The starting design is an antibody Fv, made of a heavy chain (HC) and a light chain (LC), set against an mRNA interferase from Bacteroidota.

Target sequence: MVTKPFEIYLANLNQKKGHEVGKTRPVVVVHSQLIEGLLTTSMICPITTQLSSATLLRVHIPFQDAATTGLSGPSDVIVDQIRSIDNQRLIKKLGELPSAQAEQLQKNLQTILAV

Starting design: VH: EVQLQESGPSLVKPSQTLSLTCSVTGDDVGNAQMSWIRKFPGNKLEYMGYILFFGLTAYHPSLKSRISITRDTSKNQHYLQLSSVTTEDTATYYCANQLRGYWGEGTLVTVSA VL: DIVLTQSPATLSVTPGDSVSLSCRASQSVKILLHWYQQKSHESPRLLIKYATISMSGIPSRFSGSGSGTDFTLSINSVETEDFGMYFCQQRSKRPFTFGGGTKLEIK

The two are predicted to dock like this:
């Protein structure tokens, strides 16, 4: 499986927690395929419907973009919960982050990682 | 639960290379950044550098010529090498995941003839 | 390099007092300022990230405020376990830097 930056996938994030086994949620792929070709892991940020006004740590995805994103409602990308996951945990592609939100996510990530 | 533990020599002679290991236990899915920090006598903290998940490193400019931060993902370990040490490198060395706020217990390294 | 100046260097208080610890940056770090507590013979513990966000498990008596260059860590009703060193850290611009610390001690 080859992931591209800013694709949205449904992912299984709760492998080791018994009460959350099989729980799935949307994630956005944040550029892990930059230079070296095929990787077995992807860097992701989780997506939540529990919205917040924290602008550095959240990127809001409005529901009006649902045809592009494949999300079922207004959502936030949780920027500071960036993590690496095995590509085997990616279940299916839901869509893509729109260009404005992708640009914002990249800027927010550069800020919190100081890169 | 995530735990970090530093290991390596407690005494190093001047001009030698200091080599430390950070062993990480627990779920490593969230390891996006590993940092090395040292605390000098007198309680001064210095951020030495970091390595990101995909191998990008950044080092303190004053250390850039003598520092190397590397990792072995199969062993879930990160490493610090600091060459050409002097007595001014005597400090307690910490590894840390600063995004998650986890620090190791620290290991005192004394540089002495 | 961004210099973080913490004041006061030492703060002597009686348990139950409320205190404020200052951290001033030599240039704007926006909200990329973090607060740590370090007790004797322990490693630092992250209290507040991004100027105002308390870490899970941190007592509610700790709070952070500020942005840009002026930051404050507040402790309402200091308890005996709160004595120790407090450091601020910026991660806005490399090299990342720490303040010199404030020692909170019993009067």
């Amino acid at each position: 499986m080859v992931t591209k930056p800013f694709e949205i996938y449904l992912a299984n994030l709760n492998q080791k927690k018994g009460h959350e086994v099989g729980k799935t949620r949307p994630v956005v792929v944040v550029h892990s395929q930059l230079i070296e070709g095929l990787l077995t892991t992807s860097m992701i940020c989780p997506i939540t419907t529990q919205l917040s006004s924290a602008t550095l740590l959240r990127v809001h995805i409005p529901f009006q973009d649902a045809a592009t994103t494949g999300l079922s409602g207004p959502s936030d990308v949780i920027v500071d919960q960036i993590r690496s996951i095995d590509n085997q945990r990616l279940i299916k592609k839901l869509g893509e982050l729109p260009s404005a939100q992708a640009e914002q996510l990249q800027k927010n990530l550069q800020t919190i990682l100081a890169v | 639960e995530v735990q970090l533990q530093e290991s390596g020599p407690s005494l190093v002679k001047p001009s030698q290379t200091l080599s430390l290991t950070c062993s990480v236990t627990g779920d490593d899915v969230g390891n996006a950044q590993m940092s090395w920090i040292r605390k000098f006598p007198g309680n001064k903290l210095e951020y030495m550098g970091y390595i990101l998940f995909f191998g990008l490193t950044a080092y303190h400019p004053s250390l850039k010529s003598r520092i190397s931060i590397t990792r072995d993902t199969s062993k879930n370990q990160h490493y610090l090498q600091l060459s050409s040490v002097t007595t001014e490198d005597t400090a307690t060395y910490y590894c840390a995941n600063q995004l998650r706020g986890y620090w190791g217990e620290g290991t005192l390294v004394t540089v002495s003839a | 390099d961004i210099v973080l100046t913490q004041s006061p260097a030492t703060l002597s208080v009686t348990p139950g007092d409320s205190v404020s610890l200052s951290c001033r940056a030599s240039q704007s770090v926006k909200i990329l300022l973090h607060w740590y507590q370090q007790k004797s013979h322990e490693s630092p513990r992250l209290l507040i990230k991004y100027a105002t966000i308390s870490m899970s498990g941190i007592p509610s008596r700790f709070s952070g405020s500020g942005s840009g260059t002026d930051f404050t860590l507040s402790i309402n009703s200091v308890e005996t376990e709160d004595f120790g060193m407090y450091f601020c850290q910026q991660r806005s611009k490399r090299p990342f830097t720490f303040g010199g610390g404030t020692k909170l001690e019993i009067k």

Every structure and outcome here is computed rather than measured. Numbering runs sequentially along each chain, without a standard antibody scheme. Binder residues carry HC or LC, and unprefixed residues belong to the target.

The starting interface is largely hydrophobic. HC Phe53 rests against Met43 and Ser84, and HC Leu99 against Leu113. LC Ile31 meets Leu56, LC Leu32 meets Thr111, LC Tyr50 lies on Leu57 and Ile112, and LC Phe96 covers Ala114. The framework residue LC Lys49 forms a salt bridge with Asp80, while HC Arg100 sits near the similarly charged Arg83.

Each variant is built from, and compared with, the best design so far, called the reference.

## LC Leu32Tyr

Where does LC Leu32Tyr belong: stronger binder, weaker binder, or no change?

Result: A much weaker predicted binder. In CDR-L1, the leucine packs against Thr111 on a target helix. With tyrosine, no reliable pose emerges, so the new contacts are unknown. The larger, rigid ring may not fit. The starting design remains the reference.

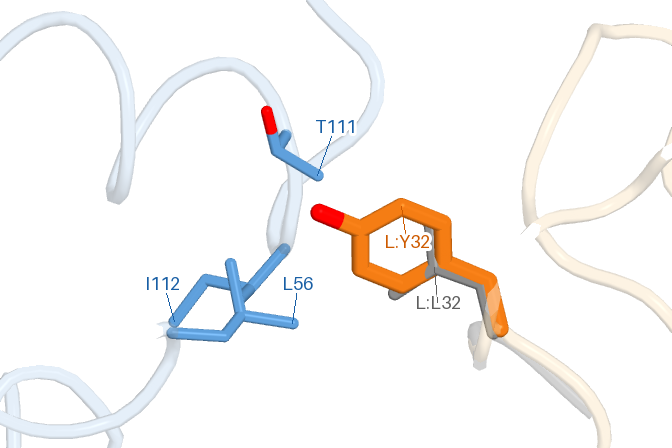
LC Leu32Tyr is laid onto the earlier pose, with the old side chain gray, the new one orange, and target Leu56, Thr111 and Ile112 blue. Only one of the repeated predictions is pictured each time, with dashes for its possible hydrogen bonds; the description keeps to bonds found in a majority of the models.

## HC Gly30Ser

What's the likely effect of HC Gly30Ser?

Result: Likely no real change in predicted binding. This CDR-H1 glycine has no steady contact, and serine only grazes Ser84. HC Phe53 also picks up Ile35, but these additions apparently count for little. Glycine stays.

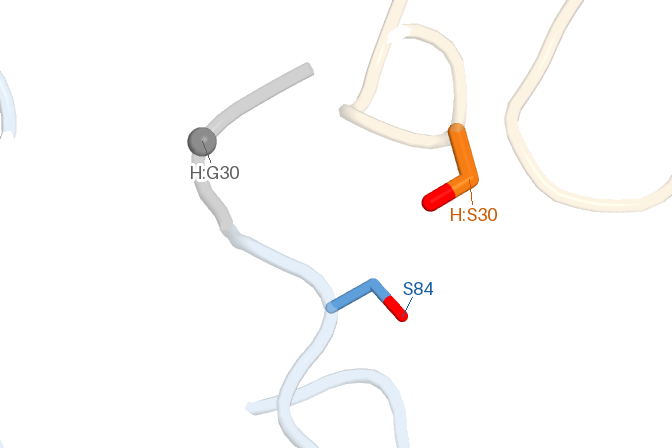
HC Gly30Ser appears beside Ser84, with the old binder laid onto the new pose.

## HC Leu52Glu

Would swapping the reference for the HC Leu52Glu variant improve our hit?

Result: No, a large setback is predicted. The CDR-H2 leucine only brushes Val115, yet glutamate leaves the binder without a dependable placement. That light contact hardly explains the loss; perhaps a charge is poorly tolerated here, or leucine supports the loop. The edit is dropped.

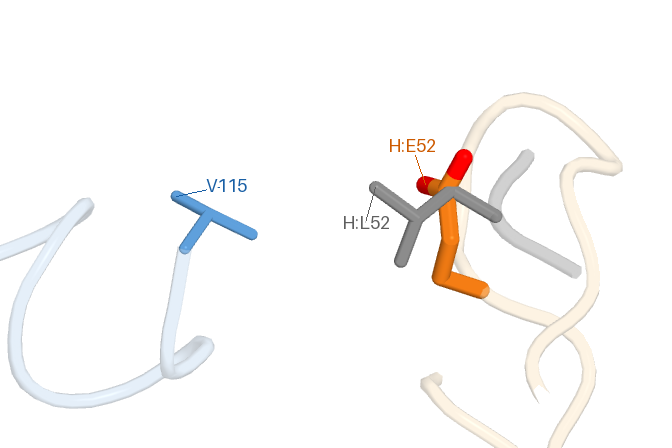
HC Leu52Glu is shown with Val115.

## HC Gly30Asn

Does HC Gly30Asn reduce how well the binder holds the target?

Result: No, the predicted hold becomes firmer. Where glycine has no lasting partner, asparagine lightly touches Thr41, Arg83 and Ser84. The pose shifts, and HC Leu99 leaves Leu113. The amide reaches farther than serine and may suit this polar patch, though the shift itself could matter. This variant becomes the reference.

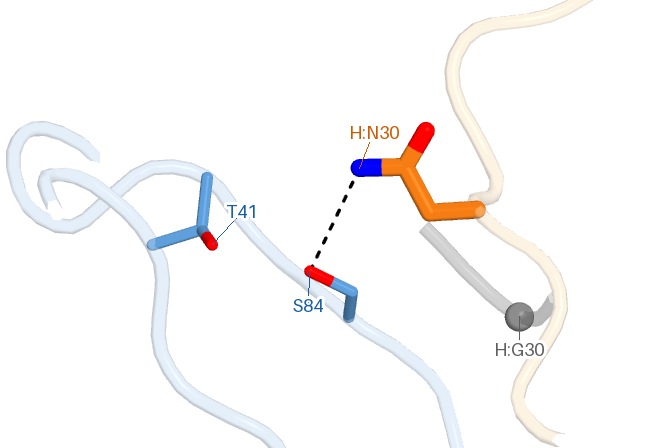
HC Gly30Asn appears near Thr41 and Ser84, with the old binder laid onto the new pose.

## HC Asn30Gln/Ala32Trp

Is HC Asn30Gln/Ala32Trp a stronger binder, a weaker one, or unchanged?

Result: Far weaker, by prediction. In the reference, HC Asn30 skims its polar patch and HC Ala32 packs against Ile82. The variant has no trustworthy pose. Crowding by tryptophan is a plausible cause, but the edits arrive together, so neither can take the blame alone. Both are discarded.

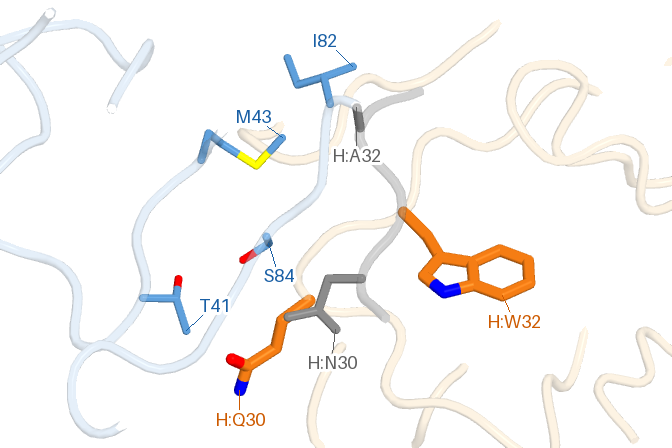
HC Asn30Gln/Ala32Trp is laid onto the earlier pose among Thr41, Met43, Ile82 and Ser84.

## HC Phe53Glu

What should we expect from HC Phe53Glu?

Result: A predicted loss in binding. The CDR-H2 ring lies against His31 and Met43 on the target's strands. Glutamate keeps Met43 and adds a hydrogen bond to Ser84, but loses His31. That bond probably cannot repay the lost ring packing and the cost of pulling a charge out of water. Phenylalanine stays.

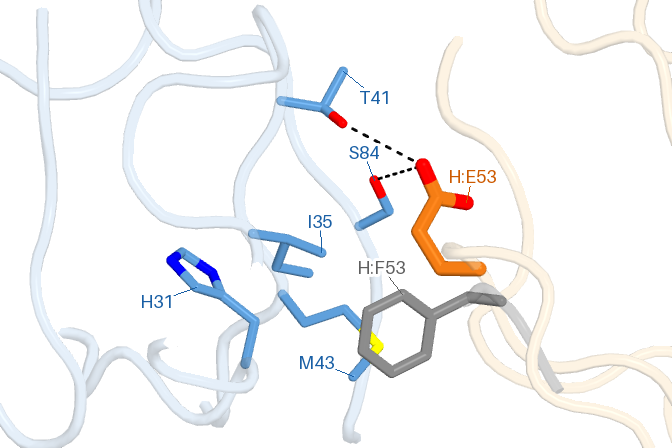
HC Phe53Glu is shown with His31, Ile35, Thr41, Met43 and Ser84.

## HC Asp28Asn

Would trading the reference for HC Asp28Asn give us a better binder?

Result: No, the computed change is lateral. The CDR-H1 aspartate forms a salt bridge with Arg89, whereas asparagine merely brushes Ser84. The bridge seems dispensable in this reference, as charge pairs exposed to water often are. The edit is not kept.

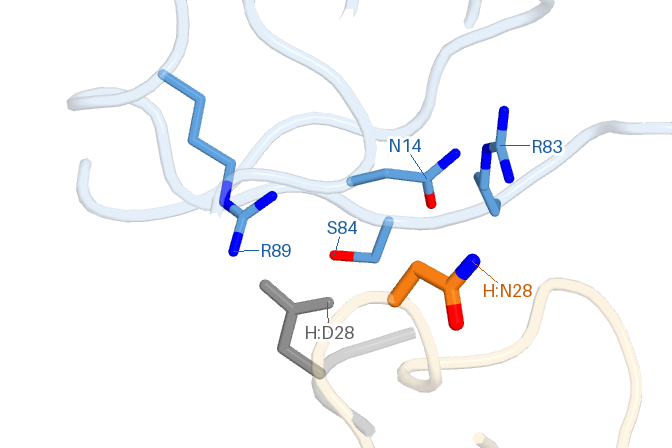
HC Asp28Asn is shown with Asn14, Arg83, Ser84 and Arg89.

## LC Tyr50Phe

Does LC Tyr50Phe loosen the binder's hold?

Result: No, the modelled hold tightens. In the current reference, this CDR-L2 tyrosine packs only against Leu57. Phenylalanine also reaches Asp80 and Ile112, and HC Phe53 gains Ile82. Removing the hydroxyl may let the ring settle more closely on a mostly nonpolar patch. The edit is carried forward.

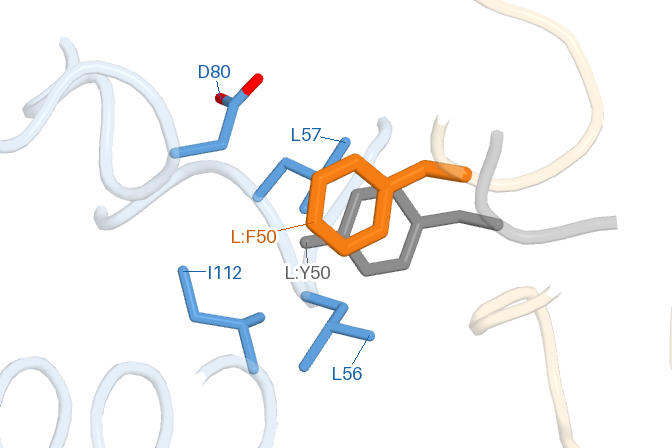
LC Tyr50Phe is shown among Leu56, Leu57, Asp80 and Ile112.

## HC Ala32Asp

Which bin takes HC Ala32Asp: stronger, weaker, or no change?

Result: Much weaker predicted binding. Alanine sits against Ile82, while aspartate meets Met43 and Arg83 in a shifted pose. HC Phe54 gains Ile35, but HC Phe53 loses Ile82, and HC Gln33 and HC Tyr50 lose their hydrogen bonds to the backbones of Leu113 and Ala114. A charge in this hydrophobic spot seems to disturb the wider interface. Alanine stays.

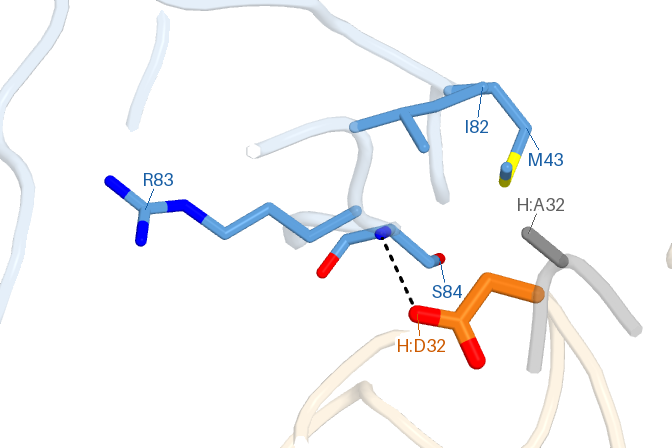
HC Ala32Asp is shown with Met43, Ile82, Arg83 and Ser84.

## HC Asn31Ser

What is HC Asn31Ser likely to do?

Result: A gain in binding is predicted. Both side chains only graze Met43, so the difference appears next door: HC Asp28 now packs against Arg83, and HC Ala32 against Met43. A smaller residue may let CDR-H1 lie closer to the target. This variant is the new reference.

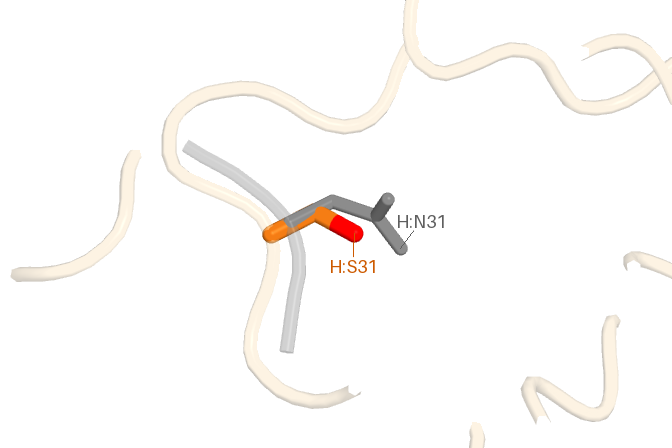
HC Asn31Ser is shown with no target residue close enough to draw.

## HC Ser31Glu

Would replacing the reference with HC Ser31Glu improve our hit?

Result: No, the prediction is a major setback. Serine's faint touch on Met43 disappears, and glutamate finds no steady partner. HC Asp28 loses its packing on Arg83 and its hydrogen bond to the Ser84 backbone, while HC Asn30 loses contact with Gln33. The longer, charged side chain probably unsettles the loop. Serine is retained.

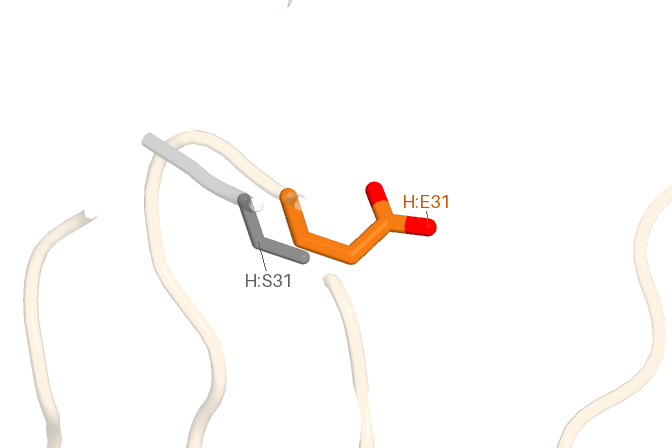
HC Ser31Glu is shown with no target residue within drawing range.

## HC Phe54Tyr/LC Phe96Leu

Does HC Phe54Tyr/LC Phe96Leu weaken the hold on the target?

Result: No, a firmer hold is expected. In CDR-H2, HC Phe54 brushes His31, and tyrosine adds a light touch on Val115. In CDR-L3, leucine packs against Ala114 just as phenylalanine does. Elsewhere, HC Tyr50 gains packing on Ala114 and LC Leu32 on Thr111. The fit around the target's C-terminal end seems to improve, though neither edit can be credited separately. Both enter the reference.

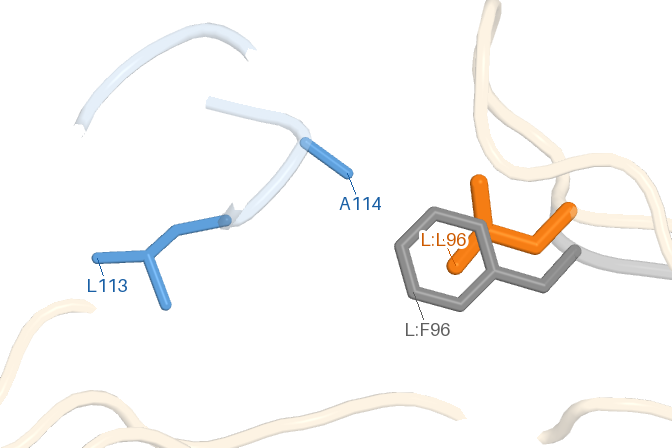
The LC Phe96Leu edit is shown beside Leu113 and Ala114.

## HC Leu56Arg

How would you sort HC Leu56Arg: stronger, weaker, or unchanged?

Result: Essentially unchanged in predicted binding. The CDR-H2 leucine scarcely reaches Val115, while arginine packs against it. The extra contact brings no clear benefit, perhaps because valine's side chain offers the charge nothing. The reference stands.

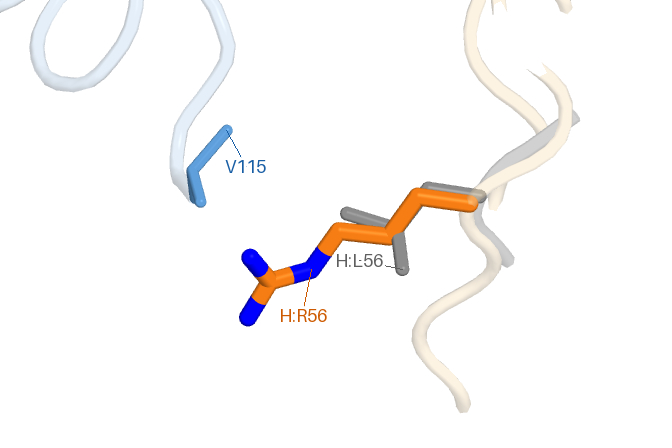
HC Leu56Arg is shown beside Val115.

## LC Leu96Met

What's the likely effect of LC Leu96Met?

Result: No real change in computed binding. Leucine and methionine both rest against Ala114, suggesting that either medium-sized hydrophobic side chain can cover its methyl group. Leucine stays.

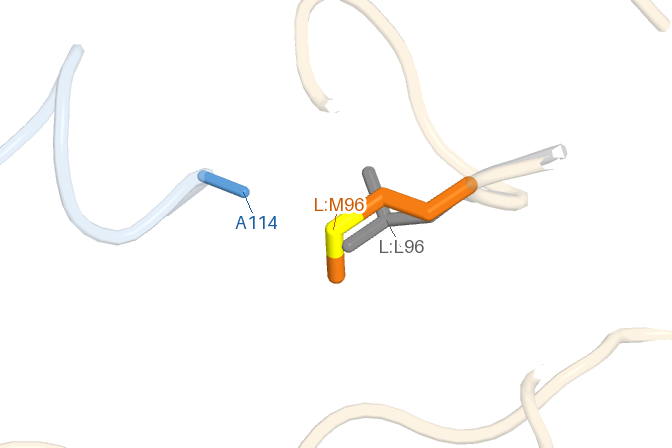
LC Leu96Met is shown beside Ala114.

## HC Phe53Thr

Would HC Phe53Thr serve us better than the reference?

Result: No, it is a large predicted setback. The ring now spans Val30, His31, Met43 and Ile82, and with threonine the binder cannot be placed with confidence. A short, partly polar side chain presumably cannot cover this broad patch, consistent with the earlier loss from glutamate. Phenylalanine is kept.

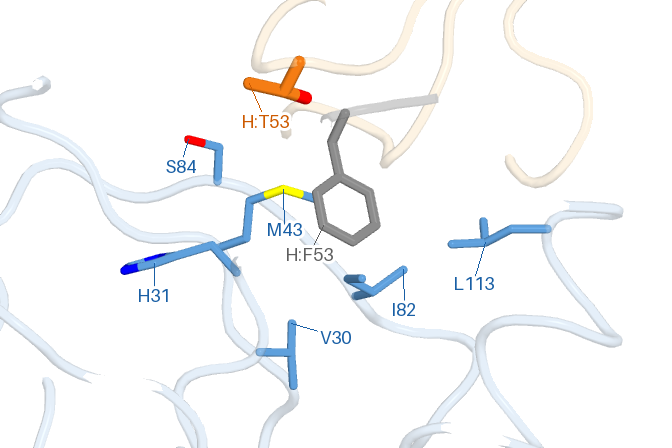
HC Phe53Thr is shown among Val30, His31, Met43, Ile82, Ser84 and Leu113.

## HC Asp28Leu/Asn30Ser

Does HC Asp28Leu/Asn30Ser reduce the binder's hold?

Result: Yes, the predicted hold is reduced. HC Asp28 packs against Arg83 and hydrogen-bonds to both the backbone and side chain of Ser84; leucine makes no stable contact. HC Asn30 bonds to Ser84 through its own backbone, whereas serine bonds to Gln33. HC Ala32 also loses Met43, LC Phe50 loses Asp80, and HC Arg100 no longer holds its charge near Arg83. Losing the Ser84 bonds is a plausible cause, but the edits' shares are unresolved. Neither is kept.

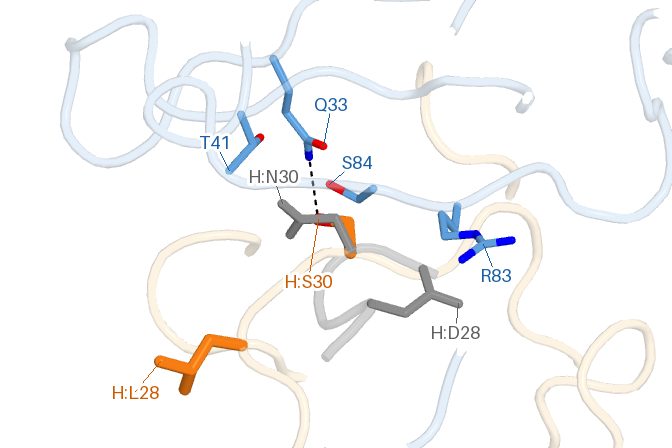
HC Asp28Leu/Asn30Ser is shown with Gln33, Thr41, Arg83 and Ser84.

## HC Ser31Ala

Stronger binder, weaker binder, or no change: where does HC Ser31Ala fall?

Result: No appreciable change is predicted. Alanine grazes Met43 as serine does. HC Asp28 and HC Asn30 each give up hydrogen bonding to Ser84, though HC Asp28 keeps its bond to the backbone, and HC Arg100 stops packing against Arg83. These losses do not explain the level outcome, but small size seems to matter more here than the hydroxyl. Serine stays.

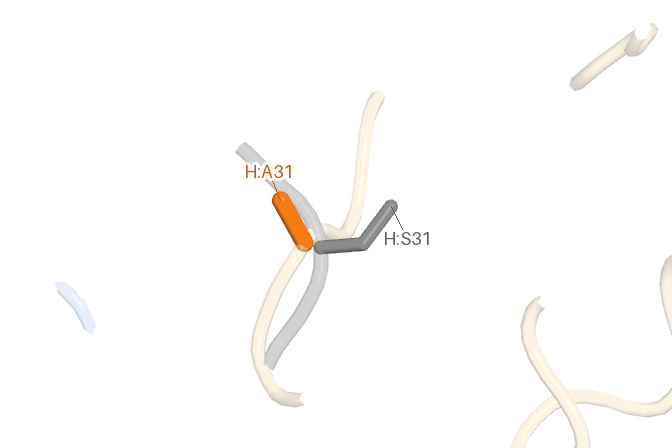
HC Ser31Ala is shown with no target residue near enough to draw.

## The resulting design

The best design overall carries HC Gly30Asn/Asn31Ser/Phe54Tyr and LC Tyr50Phe/Phe96Leu. It is predicted to bind far better than the start, and its interface is modelled with confidence.

Final design: VH: EVQLQESGPSLVKPSQTLSLTCSVTGDDVNSAQMSWIRKFPGNKLEYMGYILFYGLTAYHPSLKSRISITRDTSKNQHYLQLSSVTTEDTATYYCANQLRGYWGEGTLVTVSA VL: DIVLTQSPATLSVTPGDSVSLSCRASQSVKILLHWYQQKSHESPRLLIKFATISMSGIPSRFSGSGSGTDFTLSINSVETEDFGMYFCQQRSKRPLTFGGGTKLEIK

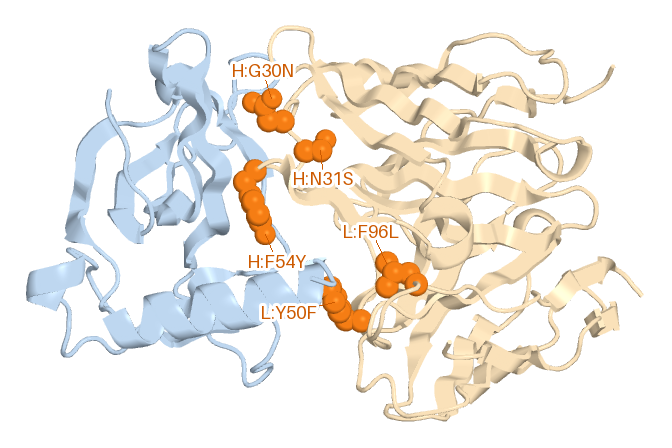
The whole final complex shows the target in pale blue, the binder in pale orange, and side chains that differ from the start as orange spheres.

## What does this target want?

The predictions favor close hydrophobic packing with hydrogen bonds alongside. The patch formed by Val30, His31, Met43 and Ile82 takes an aromatic ring at HC 53, with a small alanine at HC 32 beside it. On the light chain, LC Ile31, LC Leu32 and LC Phe50 cover Leu56, Leu57, Thr111 and Ile112, with phenylalanine preferred to tyrosine at LC 50. Leucine or methionine at LC 96 suits Ala114.

Around Arg83 and Ser84, the favored CDR-H1 has short polar residues at HC 28 and HC 30, with asparagine best at the latter, and a small serine or alanine at HC 31. HC Gln33 and HC Tyr50 bond to the target's C-terminal backbone, while HC Asp27 pairs with Arg89 and LC Lys49 with Asp80, although no variant edits these binder positions.

The predictions argue against acidic side chains at HC 31, 32, 52 and 53, against removing the ring at HC 53, and against tyrosine at LC 32. Bulk at HC 32 and a nonpolar residue at HC 28 also look unfavorable, though that evidence comes only from paired edits.